Changes to a minibinder against an anti-sigma factor antagonist

The target was an anti-sigma factor antagonist from Nonomuraea, possibly a single domain of it.

Target sequence: MSVVNTVPSGEATTTVPPGRATTAARTVVHLSGDVDIFTTARLRRRLINTLTASTGLLVLDLSRVTFCGSGGLGVLIGVQSRAKALGITLALTSLPPHMTRLLRISGLDHRFPIVA

Starting binder: PPLSPSTIRRLIRIVLRLMRIFNGFVEDLEEESGGNLSPEEKRIIRIIDRILMVALYILYDELQNN

Computed backbone of the complex, before any changes:
């Protein structure tokens, strides 16, 4: 239902390896809260910016996503398309059961590599 | 008697299409308002988005149980 307003929805935090490790390095974005129809634009922009700073692999950690609505699928698809154009792999990790289910229902489970 | 698997799959496809239509409708509303939808309007839209997602999950659970 409603999101508790003490924690912003659609938050993303980025983990980027420090120093000279650029080629095999992976960037991890930790999503949390509700990914709803209104957080879509901010989330898309954040992910695209992170992609352009990434080398080779961007991993989305979905462990703290409490809700993913219709806009969230669109963000995943759009960011995946951009990653492909940049030669970057977009992968998902730590999917809650509701996210696994959503991807299966939508026919998108084969579209995203799932990593440990 | 429960709905057939083929009927349930058809209903799932309909809900997925409704979700796409709804997303487009909200996009249009945000453009018309200059991004200034009221808190009440946003609340109603979030409720509708959640109802669509619940319908999708209920249909999927029904498919798995039949």
């Amino acid at each position: 239902m409603s999101v508790v307003n003490t924690v912003p929805s659609g938050e993303a935090t980025t983990t980027v390896p420090p120093g000279r490790a650029t080629t095999a390095a992976r960037t991890v974005v930790h999503l949390s809260g509700d990914v709803d129809i209104f957080t879509t634009a901010r989330l898309r922009r954040r992910l695209i910016n992170t992609l352009t700073a990434s080398t080779g692999l961007l991993v989305l950690d979905l462990s703290r996503v409490t809700f993913c609505g219709s806009g969230g699928l669109g963000v995943l698809i759009g960011v995946q398309s951009r990653a492909k154009a940049l030669g970057i792999t977009l992968a998902l990790t730590s999917l809650p059961p509701h996210m696994t289910r959503l991807l299966r229902i939508s026919g998108l489970d084969h579209r995203f590599p799932i990593v440990a | 008697p429960p709905l057939s698997p083929s009927t349930i799959r058809r209903l799932i496809r309909i809900v997925l299409r409704l979700m796409r239509i709804f997303n487009g409708f909200v996009e249009d509303l945000e453009e018309e308002s200059g991004g200034n939808l009221s808190p009440e309007e946003k609340r109603i839209i979030r409720i509708i988005d959640r109802i669509l997602m619940v319908a999708l999950y209920i249909l999927y659970d029904e498919l798995q149980n039949n």

All structures and outcomes here came from computation, and none was checked by experiment.

1. Leu16Gln/Ile45Asn/Arg50Lys/Tyr57Lys came out far behind the starting binder in the prediction, with no reliable bound structure. On the binder's second helix, Ile45 had rested against target Phe38, Arg50 had formed a salt bridge with target Asp34, and Tyr57 had lain against target Arg101 and Ile105. Polar replacements probably weakened the nonpolar contacts, and Lys57 may have repelled Arg101, but no single change could be blamed.

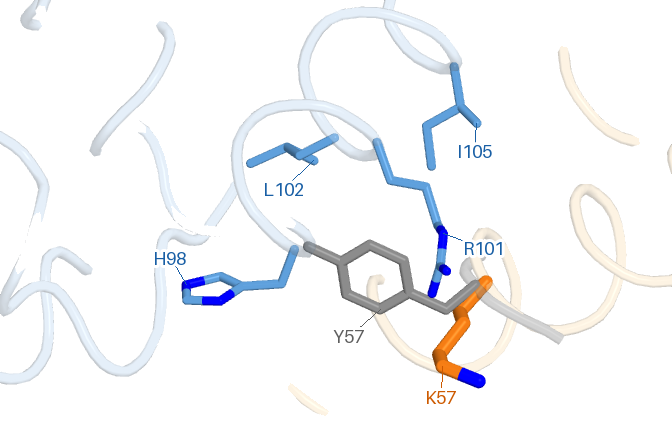
Tyr57Lys near target His98, Arg101, Leu102 and Ile105, with the old side chain gray, the new one orange and the target's residues blue. Here and below, any dashes link polar atoms that lie close in one sampled model; a bond that most other predictions lack is treated as absent in the text.

2. With Met19Leu/Leu37Phe/Arg46Ala/Asp49Ser, predicted affinity fell sharply, and the model could not place the binder with confidence. Binder Arg46 had paired with target Asp36, while binder Asp49 had hydrogen-bonded to target Ser70, including its backbone. Alanine cannot form a salt bridge and serine has less reach than aspartate, which may account for part of the loss.

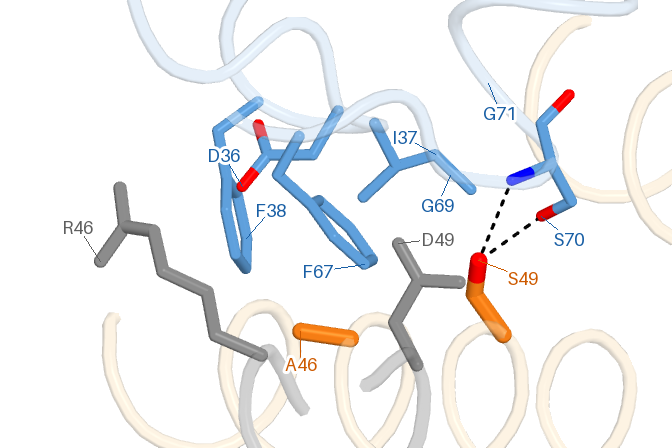
Asp49Ser and Arg46Ala beside target Asp36, Ile37, Phe38, Phe67 and Ser70.

3. Phe22Leu/Glu30Met/Arg46Thr/Tyr60Gln underperformed in silico. Binder Leu22 still met target Ile37, and binder Gln60 still met target Arg101 and Ile105. However, binder Met30 and Thr46 only grazed target Phe38, and the salt bridge from position 46 to target Asp36 disappeared. A new hydrogen bond from binder Asn23 to target Ser70 apparently did not compensate.

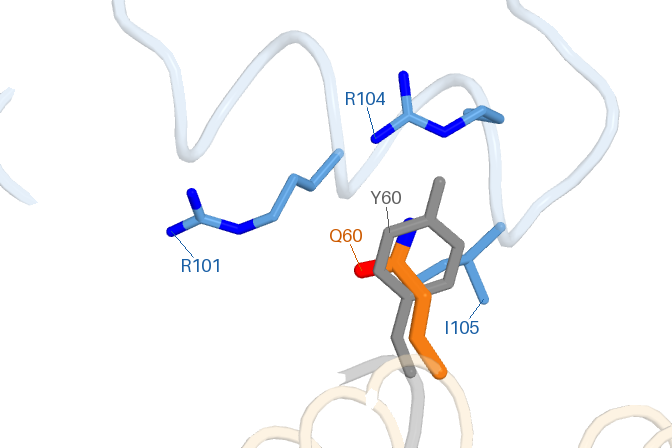
Tyr60Gln with target Arg101, Arg104 and Ile105.

4. Ile12Phe/Lys42Arg/Ile45Leu/Arg50Gln ranked far lower and yielded no dependable complex. Binder Lys42 and Ile45 had both touched target Phe38, and their replacements were chemically similar. Neutral Gln50, though, could not keep the binder's salt bridge with target Asp34. That was a plausible cost, although it was never tested alone.

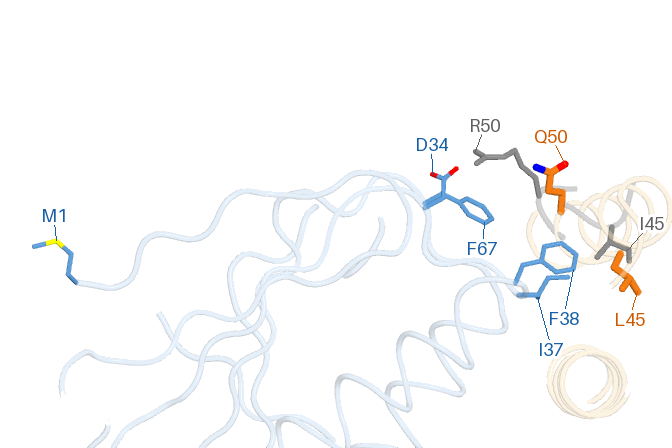
Ile45Leu and Arg50Gln near target Asp34, Ile37, Phe38 and Phe67.

5. By the model, Leu16Phe/Phe22His/Ile45Val/Arg46Tyr was much less likely to bind, and its position on the target was uncertain. Binder Phe22 had covered target Ile37, while binder Ile45 and Arg46 had lain against target Phe38. A more polar ring at 22, a shorter side chain at 45 and the loss of charge at 46 could each have contributed.

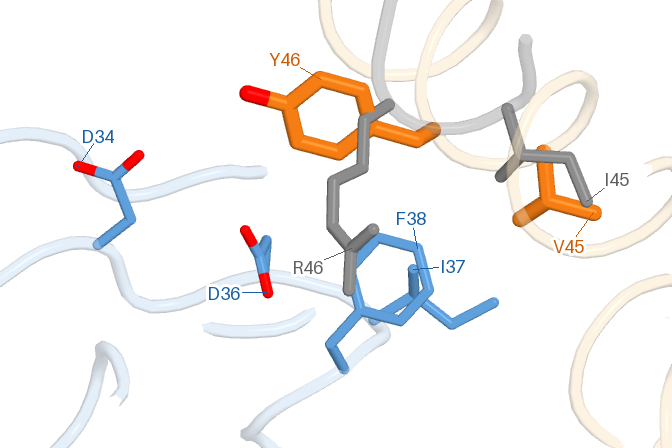
Arg46Tyr and Ile45Val beside target Asp34, Asp36, Ile37 and Phe38.

6. Leu56Ala lowered the predicted affinity. Leucine on the binder's second helix had packed against target Ile105, which alanine scarcely reached. Binder Leu16 gained contact with Ile105, yet the net loss suggested that position 56 needed a sizeable nonpolar side chain.

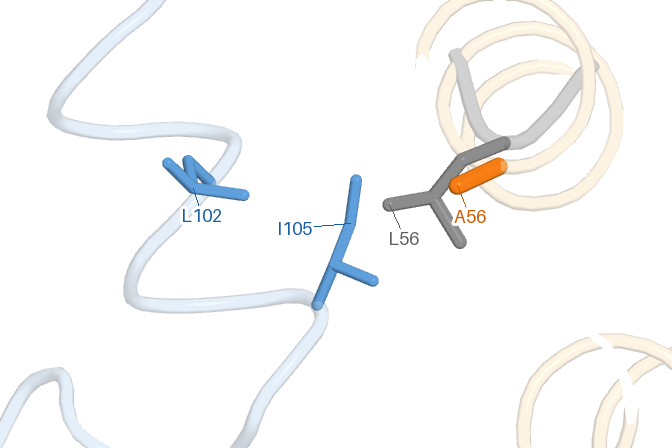
Leu56Ala with target Leu102 and Ile105.

7. Tyr60Val fell far behind in the prediction, leaving no trustworthy bound structure. The tyrosine, near the end of the binder's second helix, had spread across target Arg101 and Ile105. Valine offers no polar group to an arginine, and its branching near the backbone suits helices poorly. Either could have mattered.

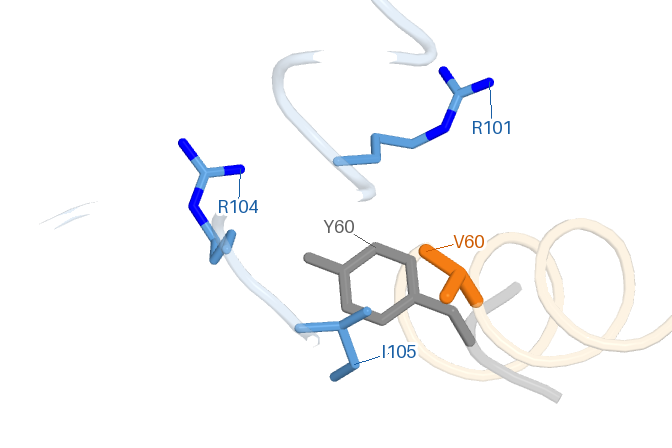
Tyr60Val facing target Arg101, Arg104 and Ile105.

8. Asp49His underperformed badly in silico, and the model found no convincing way to dock it. The binder's aspartate had hydrogen-bonded to target Ser70. A rigid, mostly neutral ring was probably a poor substitute for a carboxylate so near the target's backbone.

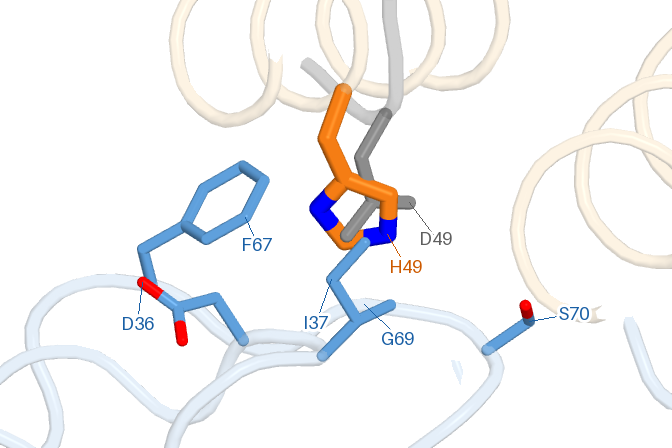
Asp49His among target Asp36, Ile37, Phe67, Gly69 and Ser70.

9. Ile12Met ranked lower. On the binder's first helix, isoleucine had only brushed target Ile105, whereas methionine settled against it. Fuller contact thus brought no predicted benefit, and the contacts did not explain the decline.

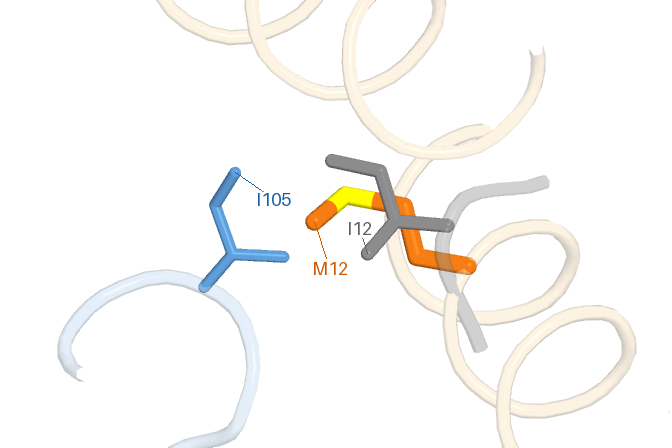
Ile12Met next to target Ile105.

10. For Leu56Asp, predicted affinity dropped steeply, and no credible complex emerged. The change put a charge where binder leucine had met target Ile105. Shedding water from a carboxylate beside a hydrocarbon is costly, which may be why aspartate fared even worse than alanine.

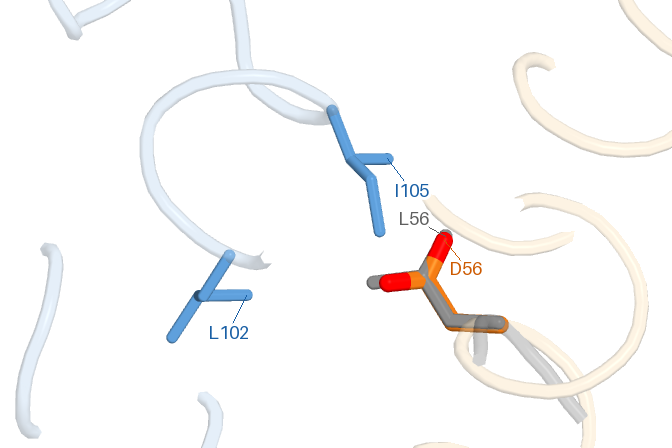
Leu56Asp, laid onto the earlier design's pose, with target Leu102 and Ile105.

11. Asp49Glu came out ahead in the prediction and became the parent sequence. Where aspartate had bonded to target Ser70, the longer glutamate hydrogen-bonded to the backbone of target Ile37 and nestled against target Asp36, Ile37 and Phe67. The extra reach seemed to outweigh the nearby negative charge of Asp36. Given the histidine result, a flexible acid appeared to fit better here than a ring.

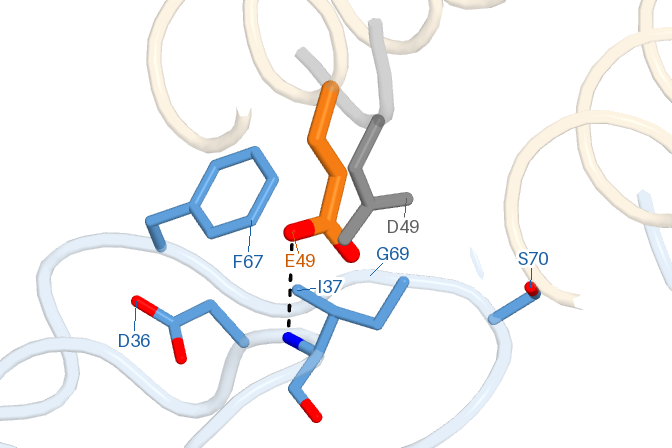
Asp49Glu among target Asp36, Ile37, Phe67, Gly69 and Ser70.

12. Lys42Arg/Ile48Thr/Met53Val/Tyr57Phe outperformed the parent sequence in silico, and all four changes were carried forward. Binder Phe57 gave up tyrosine's hydrogen bond to the backbone of target His98, but packed against target His98, Arg101, Leu102 and Ile105, and its own backbone bonded to Arg101. Binder Val53 kept target Phe67 while losing target Gly69 and Leu102. Binder Arg42 stayed on target Phe38, and position 48 had no lasting contact before or after. The ring may have sat better without its hydroxyl, though the credit belonged to the whole set.

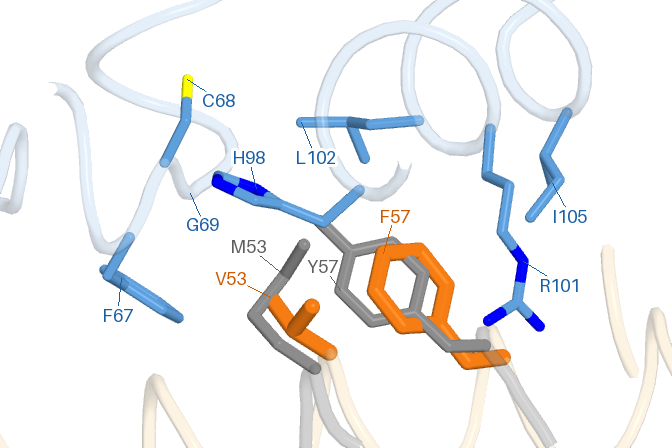
Tyr57Phe and Met53Val with target Phe67, His98, Arg101, Leu102 and Ile105.

13. Predicted affinity rose again with Tyr60Asp, which joined the parent sequence. By then the binder's tyrosine lay against target Arg104 and Ile105. Aspartate kept the Ile105 contact and formed salt bridges with target Arg101 and Arg104. Since valine had fared so poorly, the gain probably came from complementary charge rather than smaller size.

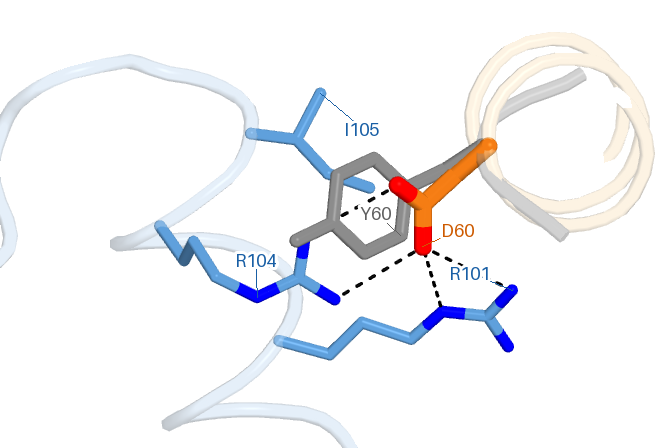
Tyr60Asp facing target Arg101, Arg104 and Ile105.

14. Glu27Gln ranked about level with the parent sequence and was not kept. Neither side chain, on the binder's first helix, made lasting contact with the target. Binder Val26 regained contact with target Phe38 while binder Asn23 lost its packing on target Ser70, with little net effect.

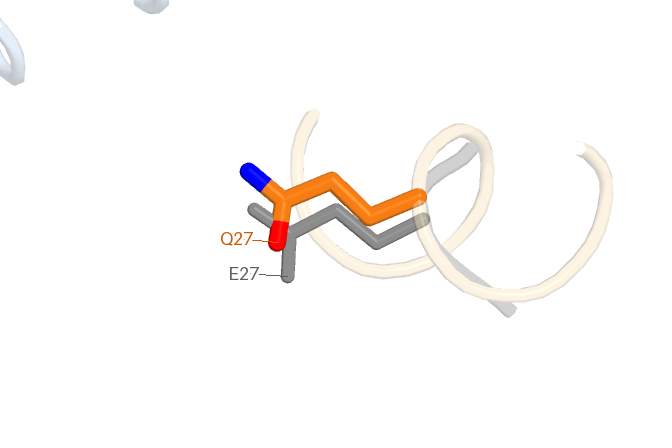
Glu27Gln, with no target residue close enough to be drawn.

15. Ile21Ala/Asn23Asp/Gly24Glu/Val54Arg left predicted affinity essentially unchanged, so the parent sequence stayed. Binder positions 21, 24 and 54 made no steady contact with the target in either form. Like asparagine, binder Asp23 touched target Ile37 and hydrogen-bonded to target Ser70, but its bond to the target's backbone moved from Ser70 to Gly71. That looked like an even exchange.

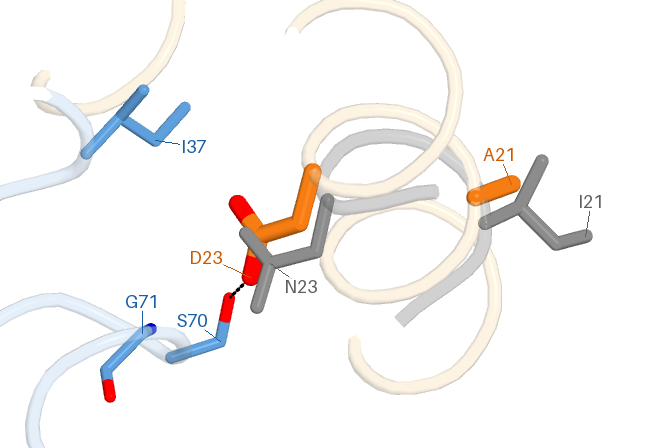
Asn23Asp and Ile21Ala, shown with target Ile37, Ser70 and Gly71.

16. The model judged Ile12Met/Glu30Ile/Arg42Val/Phe57Gln less likely to bind. Binder Ile30 and Val42 both maintained contact with target Phe38. Binder Gln57 held on to target Arg101 but lost target Leu102 and Ile105, which the ring had covered. That was a likely cost, although Ile12Met had already been unfavorable alone in an earlier parent sequence.

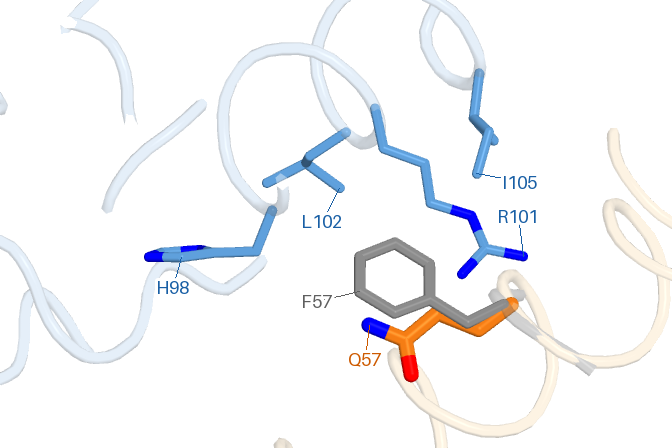
Phe57Gln near target His98, Arg101, Leu102 and Ile105.

17. Phe22Ser/Glu30Asp/Arg42Lys/Phe57His finished far behind in the prediction. Binder Asp30 and Lys42 still touched target Phe38, but binder Ser22 no longer reached target Ile37, and binder His57 lost target Leu102 and Ile105. Binder Glu49 also lost a hydrogen bond to the backbone of target Gly71, and binder Arg50 a salt bridge with target Asp36. Uncovering both nonpolar patches at once may explain the size of the fall.

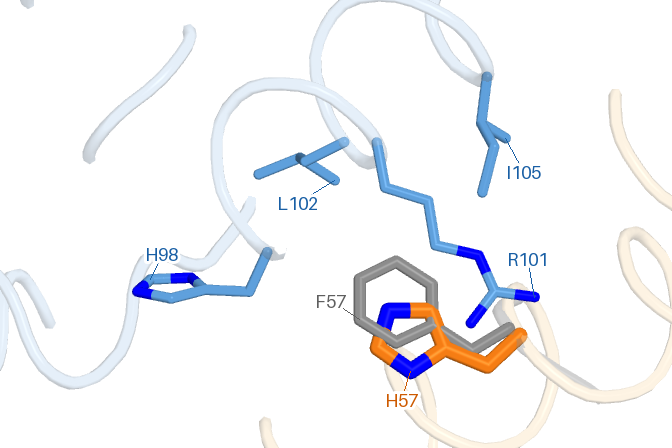
Phe57His near target His98, Arg101, Leu102 and Ile105.

18. Phe22Tyr performed much like the parent sequence in silico and was not adopted. Either ring on the binder's first helix rested on target Ile37, so the added hydroxyl seemed to be tolerated without contributing anything.

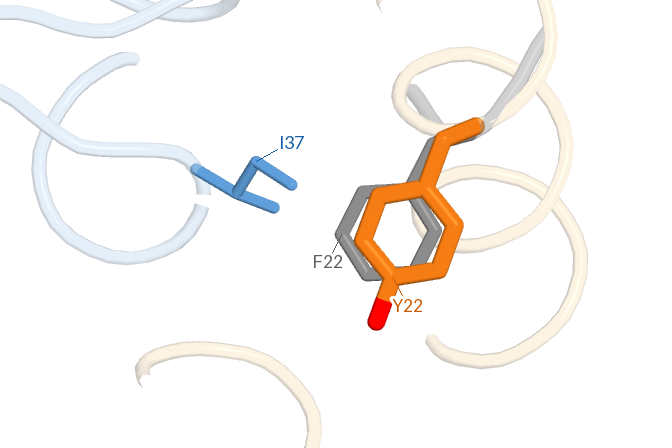
Phe22Tyr beside target Ile37.

19. Met19Glu/Leu37Gly/Arg42Met/Leu56Val ranked lower and was set aside. Binder Glu19 gained a hydrogen bond to the backbone of target Ser70, while binder Met42 and Val56 kept their contacts with target Phe38 and Ile105, respectively. But Gly37, in the binder's loop, lost leucine's hold on Phe38, and binder Leu16, Asn23 and Glu49 each shed some packing. These scattered losses perhaps outweighed the new bond.

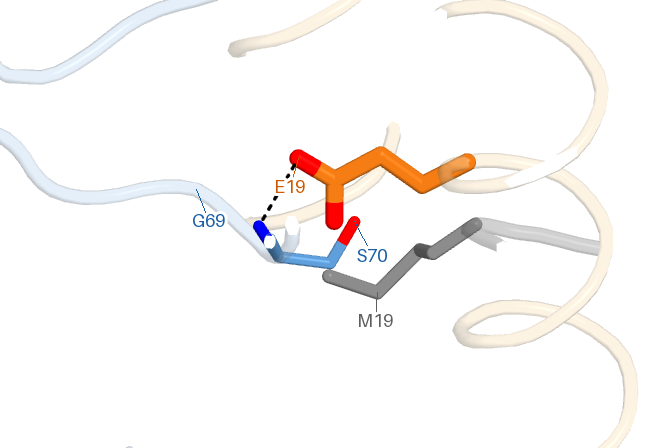
Met19Glu with target Gly69 and Ser70.

The best design was the parent sequence reached in trial 13, carrying Lys42Arg/Ile48Thr/Asp49Glu/Met53Val/Tyr57Phe/Tyr60Asp. It came out far ahead of the starting binder in the prediction, with a confidently modelled interface.

Final binder: PPLSPSTIRRLIRIVLRLMRIFNGFVEDLEEESGGNLSPEERRIIRITERILVVALFILDDELQNN

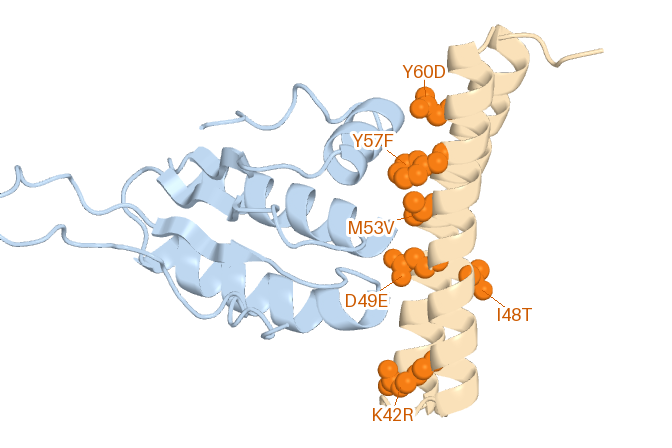
The whole final complex, with the target pale blue, the binder pale orange and the side chains that differ from the start as orange spheres.

The predictions favored a binder that covered two nonpolar patches and met the polar groups around them. At target Ile37 and Phe38, they favored an aromatic ring at binder position 22, with Val26, Glu30, Leu37, Arg42, Ile45 and Arg46 completing the cover. At target Leu102 and Ile105, they favored leucine at binder position 56 and phenylalanine at 57, the latter selected together with Val53 on target Phe67.

Among polar contacts, the clearest predicted gains came from binder Glu49, which in the final design bonded to the backbone of target Ile37, Ser70 and Gly71, and binder Asp60, which paired with target Arg101 and Arg104. On the binder, Asn23 bonded to target Ser70, Arg50 paired with target Asp34 and Asp36, and Asp61 paired with target Arg101.

The predictions argued against methionine at binder position 12, histidine at 49, alanine or aspartate at 56, and valine at 60. Less certainly, because those changes came in groups, they also disfavored trading the binder's rings at 22 and 57 for more polar side chains, or giving up its arginines at 46 and 50.